# Mutational analysis of a minibinder against a bacterial Ig domain

The target is an Ig domain-containing protein from the Rhizobium/Agrobacterium group.

Target sequence: MTPFAVTYGGNRFAWSTRESVLVMPDVAGGSGRYVYALATATPLPAGLSFNSATGVFSGHVQVAGDFQFSILVWDSATGAMTTAVARIVVVK

Starting minibinder sequence: HLSKADRKIKAILKEAQITGNLLEGVQEATKELKENIKEVSDPVIAEAFALAVAAHKLAKKKGASKEVLEAYEKALKEIRAEMEIVRKQ

Predicted complex (target, then binder):
């Protein structure tokens, strides 16, 4: 089993409602065969999309807010699983 | 290239998030996953598990009944068993 780590800590702290966001994970270790899933009980805010193959949040978030997401990351080849947290702050 | 099982599970999960009927959705998705594991892709398995984790946490936070919390724990255990099956392939 190869240990792996995922973080969203390398992204900009804050974004404008006038711009598109791009928030990406940094991944180390593992087999390189990862899947990402949002661990949220409610839909994403309007304009924000999440790509389960890359773990990337993108889009034009039209409402100001301080959004925090938990992301499940699964390396199905090794069975390793971890969670990461992404914080996306959007201001007017 | 999503299988029929993949599409059905994704629809169940999305409906649960929209309506808020989270336990019913998790249970239905778990059943579909178990019945069709060979046709369910890794991302869809992860989606089901991730929603179950989030819904269980939310239920605990809102003081859900012991019966509801145990139902989530059962679903989580069952999905993890399917994840292990996939790992061994």
């Amino acid at each position: 089993m190869t240990p792996f780590a995922v973080t969203y800590g390398g992204n900009r702290f804050a974004w404008s409602t006038r711009e598109s966001v791009l928030v990406m994970p940094d991944v180390a270790g593992g087999s390189g065969r990862y899947v990402y899933a949002l661990a949220t009980a409610t839909p994403l805010p309007a304009g924000l999309s999440f790509n389960s193959a890359t773990g990337v949040f993108s889009g034009h978030v039209q409402v100001a807010g301080d959004f925090q997401f938990s992301i499940l990351v699964w390396d199905s080849a090794t069975g390793a699983m971890t969670t990461a947290v992404a914080r996306i702050v959007v201001v007017k | 290239h999503l299988s029929k099982a993949d599409r059905k599970i994704k629809a169940i999960l999305k409906e649960a998030q929209i309506t808020g009927n989270l336990l019913e959705g998790v249970q239905e998705a778990t059943k579909e996953l178990k019945e069709n594991i060979k046709e369910v892709s890794d991302p869809v398995i992860a989606e089901a598990f991730a929603l179950a984790v989030a819904a269980h946490k939310l239920a605990k936070k809102k003081g859900a009944s012991k019966e509801v919390l145990e139902a989530y724990e059962k679903a989580l255990k069952e999905i993890r068993a399917e994840m292990e099956i996939v790992r061994k392939q």

All structures and changes in binding described here are computational predictions, and none has been checked by experiment.

## 1. Candidate E47Y

With E47Y, the starting design, which serves as the first template, is predicted to bind far more weakly. Binder E47 lies in helix 3 and only grazes target A37, a strand residue. Once a neutral, bulky tyrosine replaces this charged side chain, the binder can no longer be placed reliably on the target, so there are no new contacts to interpret. The mutation is dropped.

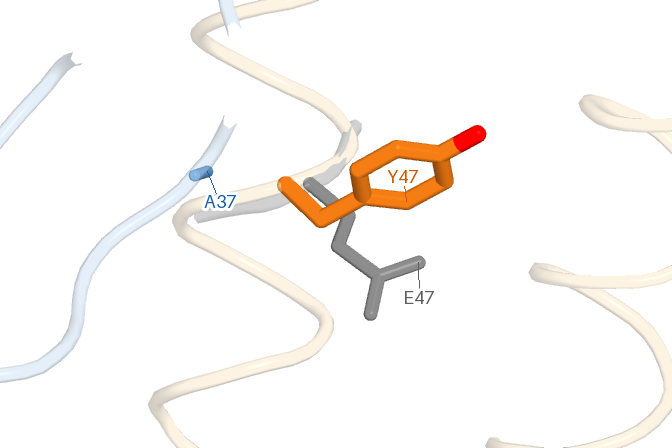
E47Y overlaid on the template's pose near target A37, with the old side chain in gray, the new one in orange and the target in blue. Each close-up shows one of several predicted models, with close polar atoms joined by dashes; only those that persist from model to model count as bonds in the text.

## 2. Candidate L13K

L13K comes out ahead in the prediction. Neither leucine nor lysine at this helix 1 position keeps a consistent contact with the target, but binder L22, in helix 2, now rests against target loop residue A41. The benefit of exchanging a hydrophobic side chain for a charged one therefore seems indirect, perhaps a small adjustment between the helices. The candidate becomes the template.

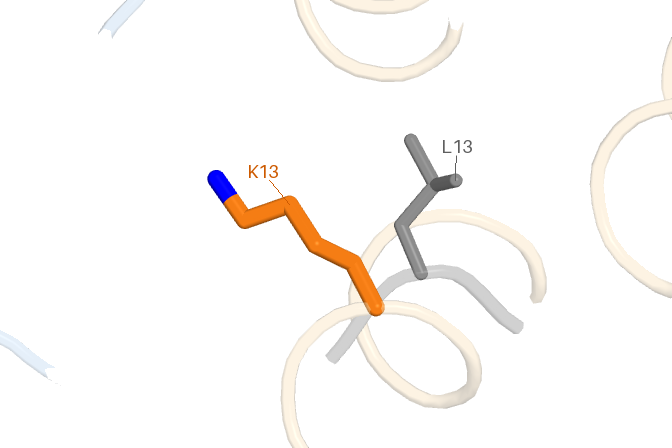
L13K, with no target residue near enough to be drawn.

## 3. Candidate A46L

The modelled interface improves greatly with A46L. The original alanine, in helix 3, barely reaches target V35, A37, L72 and W74. Leucine packs against all four, as well as target Y36 and M81. These strand residues form a largely hydrophobic surface, and the longer nonpolar side chain probably fills space that a methyl group leaves empty. Elsewhere, binder D42 gains a contact with target V35, while binder R80 loses one with target M81. A46L joins L13K in the template.

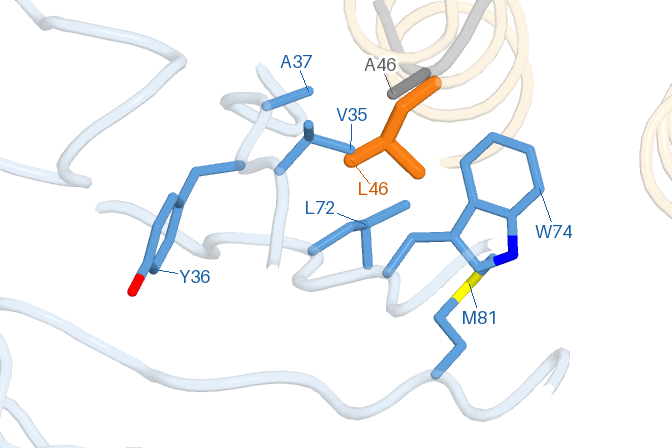
A46L among target V35, Y36, A37, L72, W74 and M81.

## 4. Candidate E47Y on the L13K/A46L template

Repeated on this template, E47Y again gives a much poorer predicted binder. Where glutamate brushes target A37, tyrosine lies against target A39, and the binder shifts its position. Three contacts disappear: binder D42 with target V35, binder A50 with target L72, and binder V86 with target W74. The ring appears to be accommodated at the expense of the surrounding fit, and it is not retained.

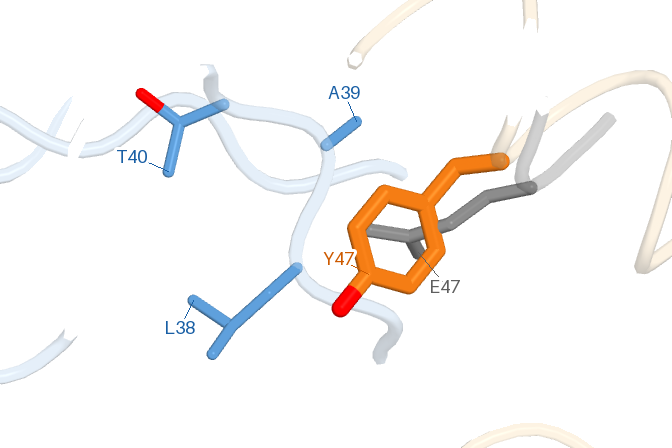
E47Y near target L38, A39 and T40, with the template overlaid on the candidate's pose.

## 5. Candidate A50M

The A50M candidate is expected to be a far weaker binder than the template. Binder A50, one turn along helix 3 from L46, sits against target A37, A39 and L72. With methionine, no dependable binding arrangement emerges. Since methionine is also nonpolar, the likely problem is size: alanine seems already to fill the available room. The template keeps A50.

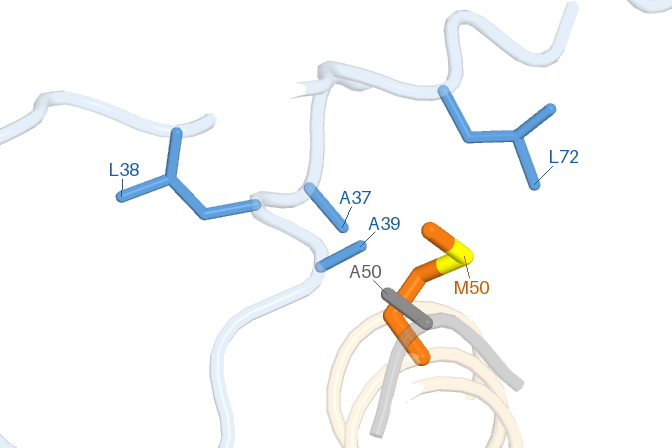
A50M with target A37, L38, A39 and L72.

## 6. Candidate A50D

A50D also falls far behind in the prediction. The close fit of alanine against target A37, A39 and L72 gives way to a complex whose geometry is uncertain. Aspartate is smaller than methionine but still larger than alanine, and it would bury a charge among nonpolar groups. Both crowding and the cost of shedding water may contribute, and the mutation is discarded.

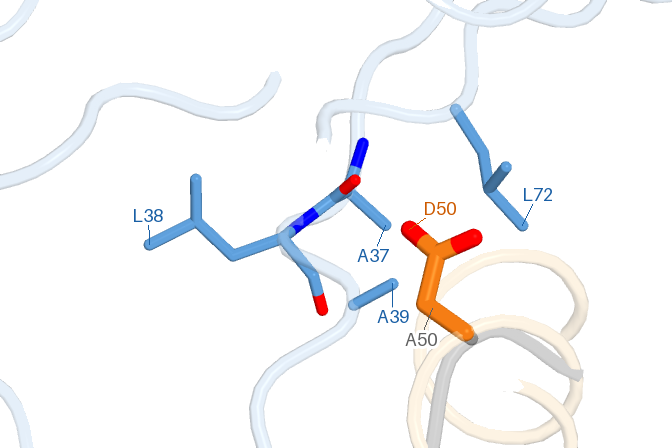
A50D overlaid on the template's pose beside target A37, L38, A39 and L72.

## 7. Candidate L51E

With L51E, the modelled interface deteriorates sharply. Leucine at this helix 3 position has only a marginal contact with target T40, and glutamate makes no lasting one. The larger change is in helix 1, where binder Q17 loses its hydrogen bond to the backbone of target T40 and its packing against target A41 and T42. L51 may therefore support the part of the binder that meets this loop. The template is unchanged.

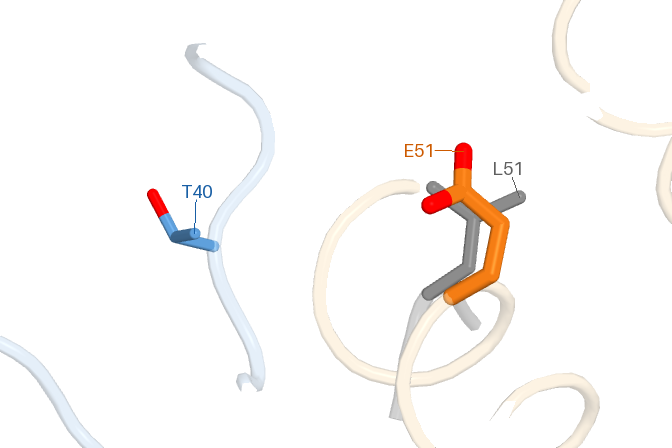
L51E next to target T40.

## 8. Candidate K31R/D42Q

The double mutant K31R/D42Q is predicted to bind more tightly than the template. Binder position 31, in helix 2, has no persistent target contact with either side chain. At position 42, in helix 3, glutamine preserves the aspartate's packing against target W74 and its hydrogen bond to target S76, but gives up target V35.

In helix 4, binder R87 leaves target T78, gains contacts with target W74 and S76, and forms a hydrogen bond to the backbone of target A77. Binder L46 loses target L72, and binder V86 loses target W74. Removing the negative charge at position 42 might free R87 to engage the target loop, although neither mutation is tested alone and the gain cannot be assigned to one. Both are carried forward.

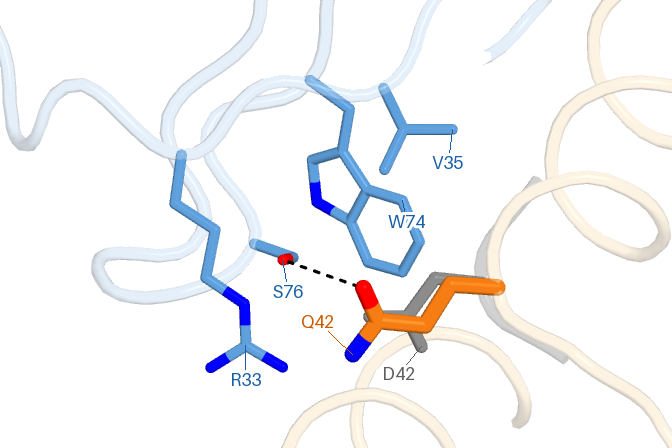
D42Q with target R33, V35, W74 and S76.

## 9. Candidate M83Q

M83Q makes a much poorer predicted binder. In the template, this helix 4 methionine lies against target W74 and M81, where a flexible, sulfur-containing chain suits the aromatic and nonpolar surface. The glutamine variant has no well-defined placement on the target. Because the two side chains are similar in length, the polar amide is the more plausible cause. M83 stays.

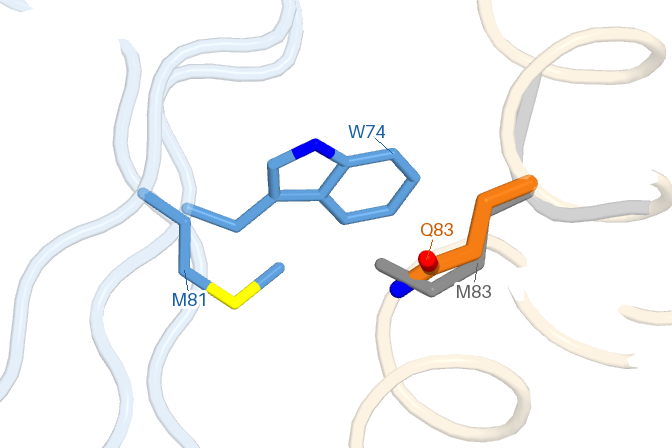
M83Q overlaid on the template's pose beside target W74 and M81.

## 10. Candidate L22Y

L22Y comes out behind the template in the prediction. Leucine packs against target A41, whereas the larger tyrosine only skims it. Binder Q17 also loses its hydrogen bond to the target T40 backbone and its contacts with target A41 and T42. A rigid ring may fit this edge of the interface poorly and so disturb Q17. The candidate is set aside.

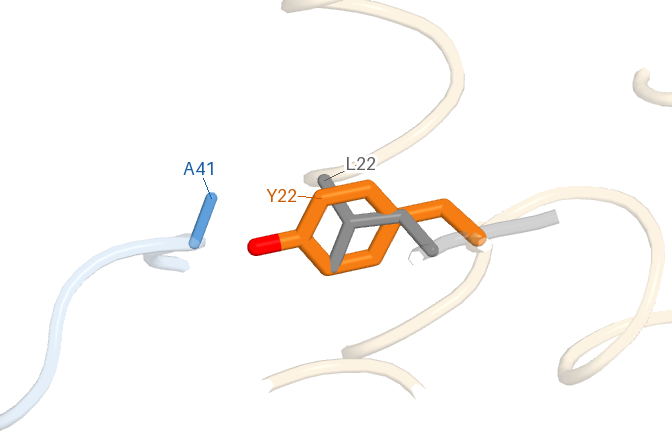
L22Y beside target A41.

## 11. Candidate F49Y

Predicted binding is essentially unchanged by F49Y. Both rings at this helix 3 position contact target L72 and M81, which suggests that the shared aromatic surface does the work and that the added hydroxyl is simply tolerated. With no clear gain, the template retains phenylalanine.

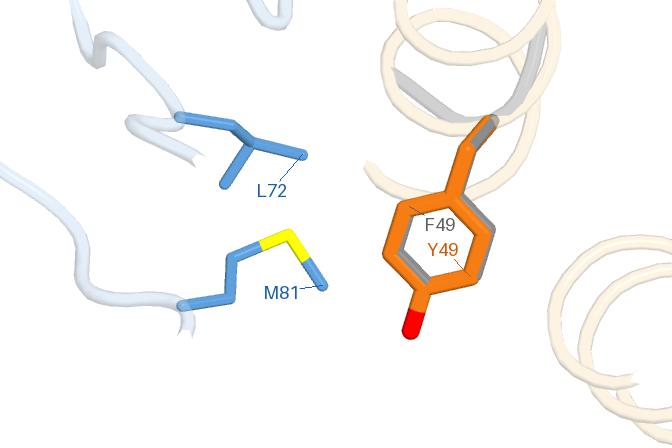
F49Y with target L72 and M81.

## 12. Candidate L22S

The L22S candidate is expected to be a weaker binder. Serine hardly reaches target A41, against which leucine packs, and a short polar side chain presumably cannot replace that nonpolar contact. Taken with L22Y, this points to a need for leucine's particular size and shape, and L22 is kept.

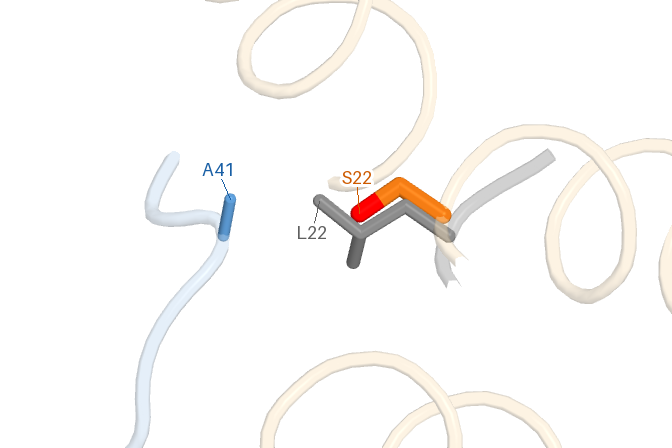
L22S beside target A41.

## 13. Candidate Q17N/A50R

Q17N/A50R is predicted to bind much more weakly. In the template, binder Q17 hydrogen-bonds to the target T40 backbone and contacts target A41, T42 and P43, while binder A50 fits against target A37, A39 and L72. The double mutant yields no trustworthy model of the complex. A long, charged arginine at position 50 would agree with the crowding inferred earlier, but the shorter asparagine might also fail to reach the loop. The two effects cannot be separated, and neither mutation is kept.

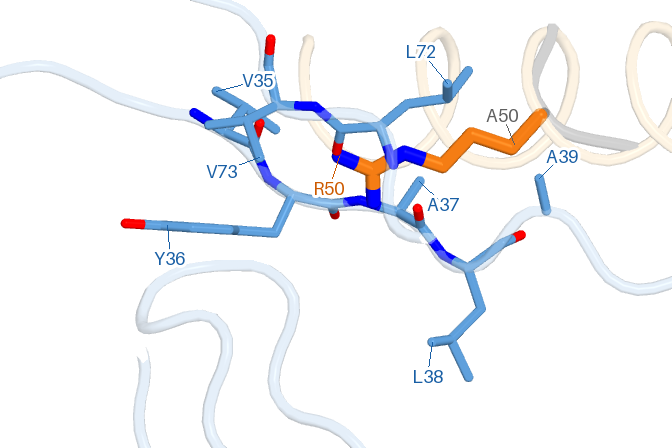
A50R overlaid on the template's pose among target residues including A37, A39 and L72.

## 14. Candidate E47I/M83K

The modelled interface deteriorates severely with E47I/M83K. Binder E47 ordinarily grazes target A37, and binder M83 covers target W74 and M81, but the mutant's position on the target is unresolved. Lysine would bring a charge to a nonpolar patch, while isoleucine removes one at position 47. Single mutations at each site have already proved unfavorable, so either change or both could be responsible. The template stands.

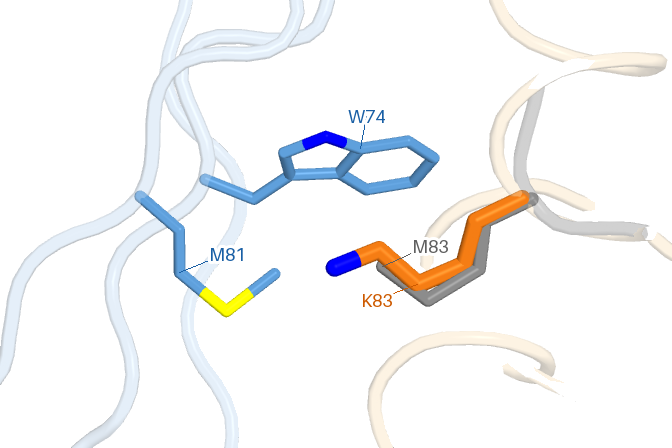
M83K overlaid on the template's pose near target W74 and M81.

## 15. Candidate E47F

E47F lands far behind the template in the prediction. Phenylalanine turns the glutamate's glancing contact with target A37 into packing against target A37 and S52, and binder R87 regains target T78. These added contacts do not explain the result. Every replacement tried at position 47 removes the negative charge and adds nonpolar surface, so the glutamate's polarity may matter. The mutation is rejected.

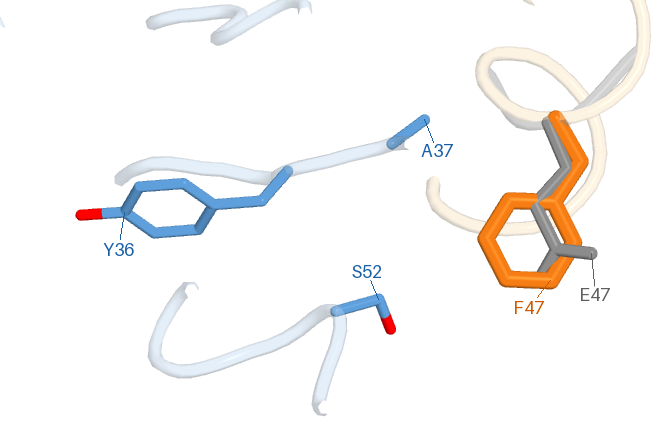
E47F with target Y36, A37 and S52.

## 16. Candidate L22I/A54S

L22I/A54S is a poorer predicted binder than the template. Isoleucine at position 22 does not hold leucine's contact with target A41. In helix 3, binder A54 touches target A39, T40 and A41, whereas serine keeps only the first two. Binder Q17 again loses its hydrogen bond to the target T40 backbone and its packing against target A41 and T42. Altered branching, a new hydroxyl or both may loosen the fit along this loop, and neither mutation is adopted.

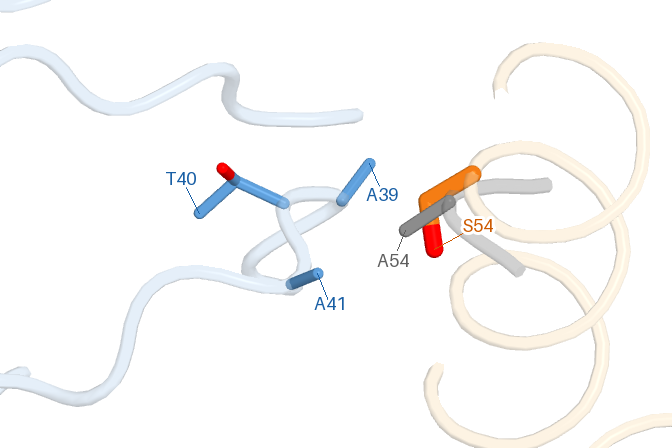
A54S with target A39, T40 and A41.

## The final design and what the target favors

The best design is candidate 8, which carries L13K/K31R/D42Q/A46L. It is expected to be a much stronger binder than the starting design, and its interface is modelled with confidence.

Final sequence: HLSKADRKIKAIKKEAQITGNLLEGVQEATRELKENIKEVSQPVILEAFALAVAAHKLAKKKGASKEVLEAYEKALKEIRAEMEIVRKQ

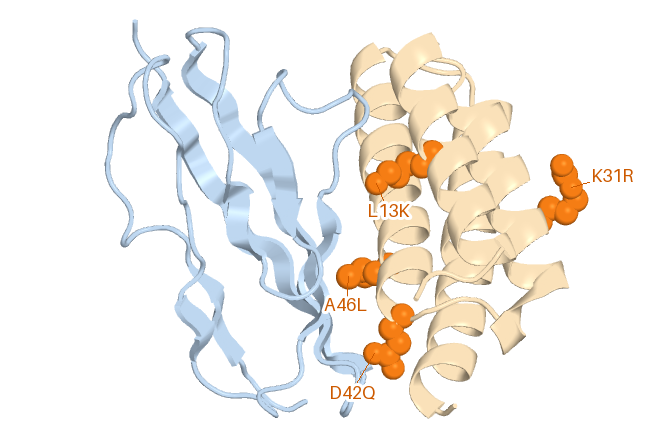
The final complex, with the target in pale blue, the binder in pale orange and the side chains that differ from the start as orange spheres.

The predictions favor a nonpolar face on binder helix 3, matched in size to the target's strands. Leucine at position 46 covers target V35, Y36, A37 and W74, while position 50 calls for a small alanine and position 49 accepts phenylalanine or tyrosine. Binder P43 and I45 extend this face over target V35 and W74, and the nonpolar M83 of helix 4 meets target W74 and M81.

Around this core, the models favor polar side chains that reach the target's loops: binder Q17 hydrogen-bonds to the target T40 backbone, Q42 to target S76, and R87 to the target A77 backbone. Binder L22 and A54 supply nonpolar packing at target A41. Binder K13, E47 and L51 are preferred to the alternatives tried, despite having little or no direct contact.

The predictions disfavor larger side chains at binder position 50, polar or charged ones at 83, aromatic rings at 47, and the tested replacements of leucine at 22 and 51. In these models, added hydrophobic bulk helps where it appears to fill a gap, and a gain in contacts alone does not ensure a better predicted binder.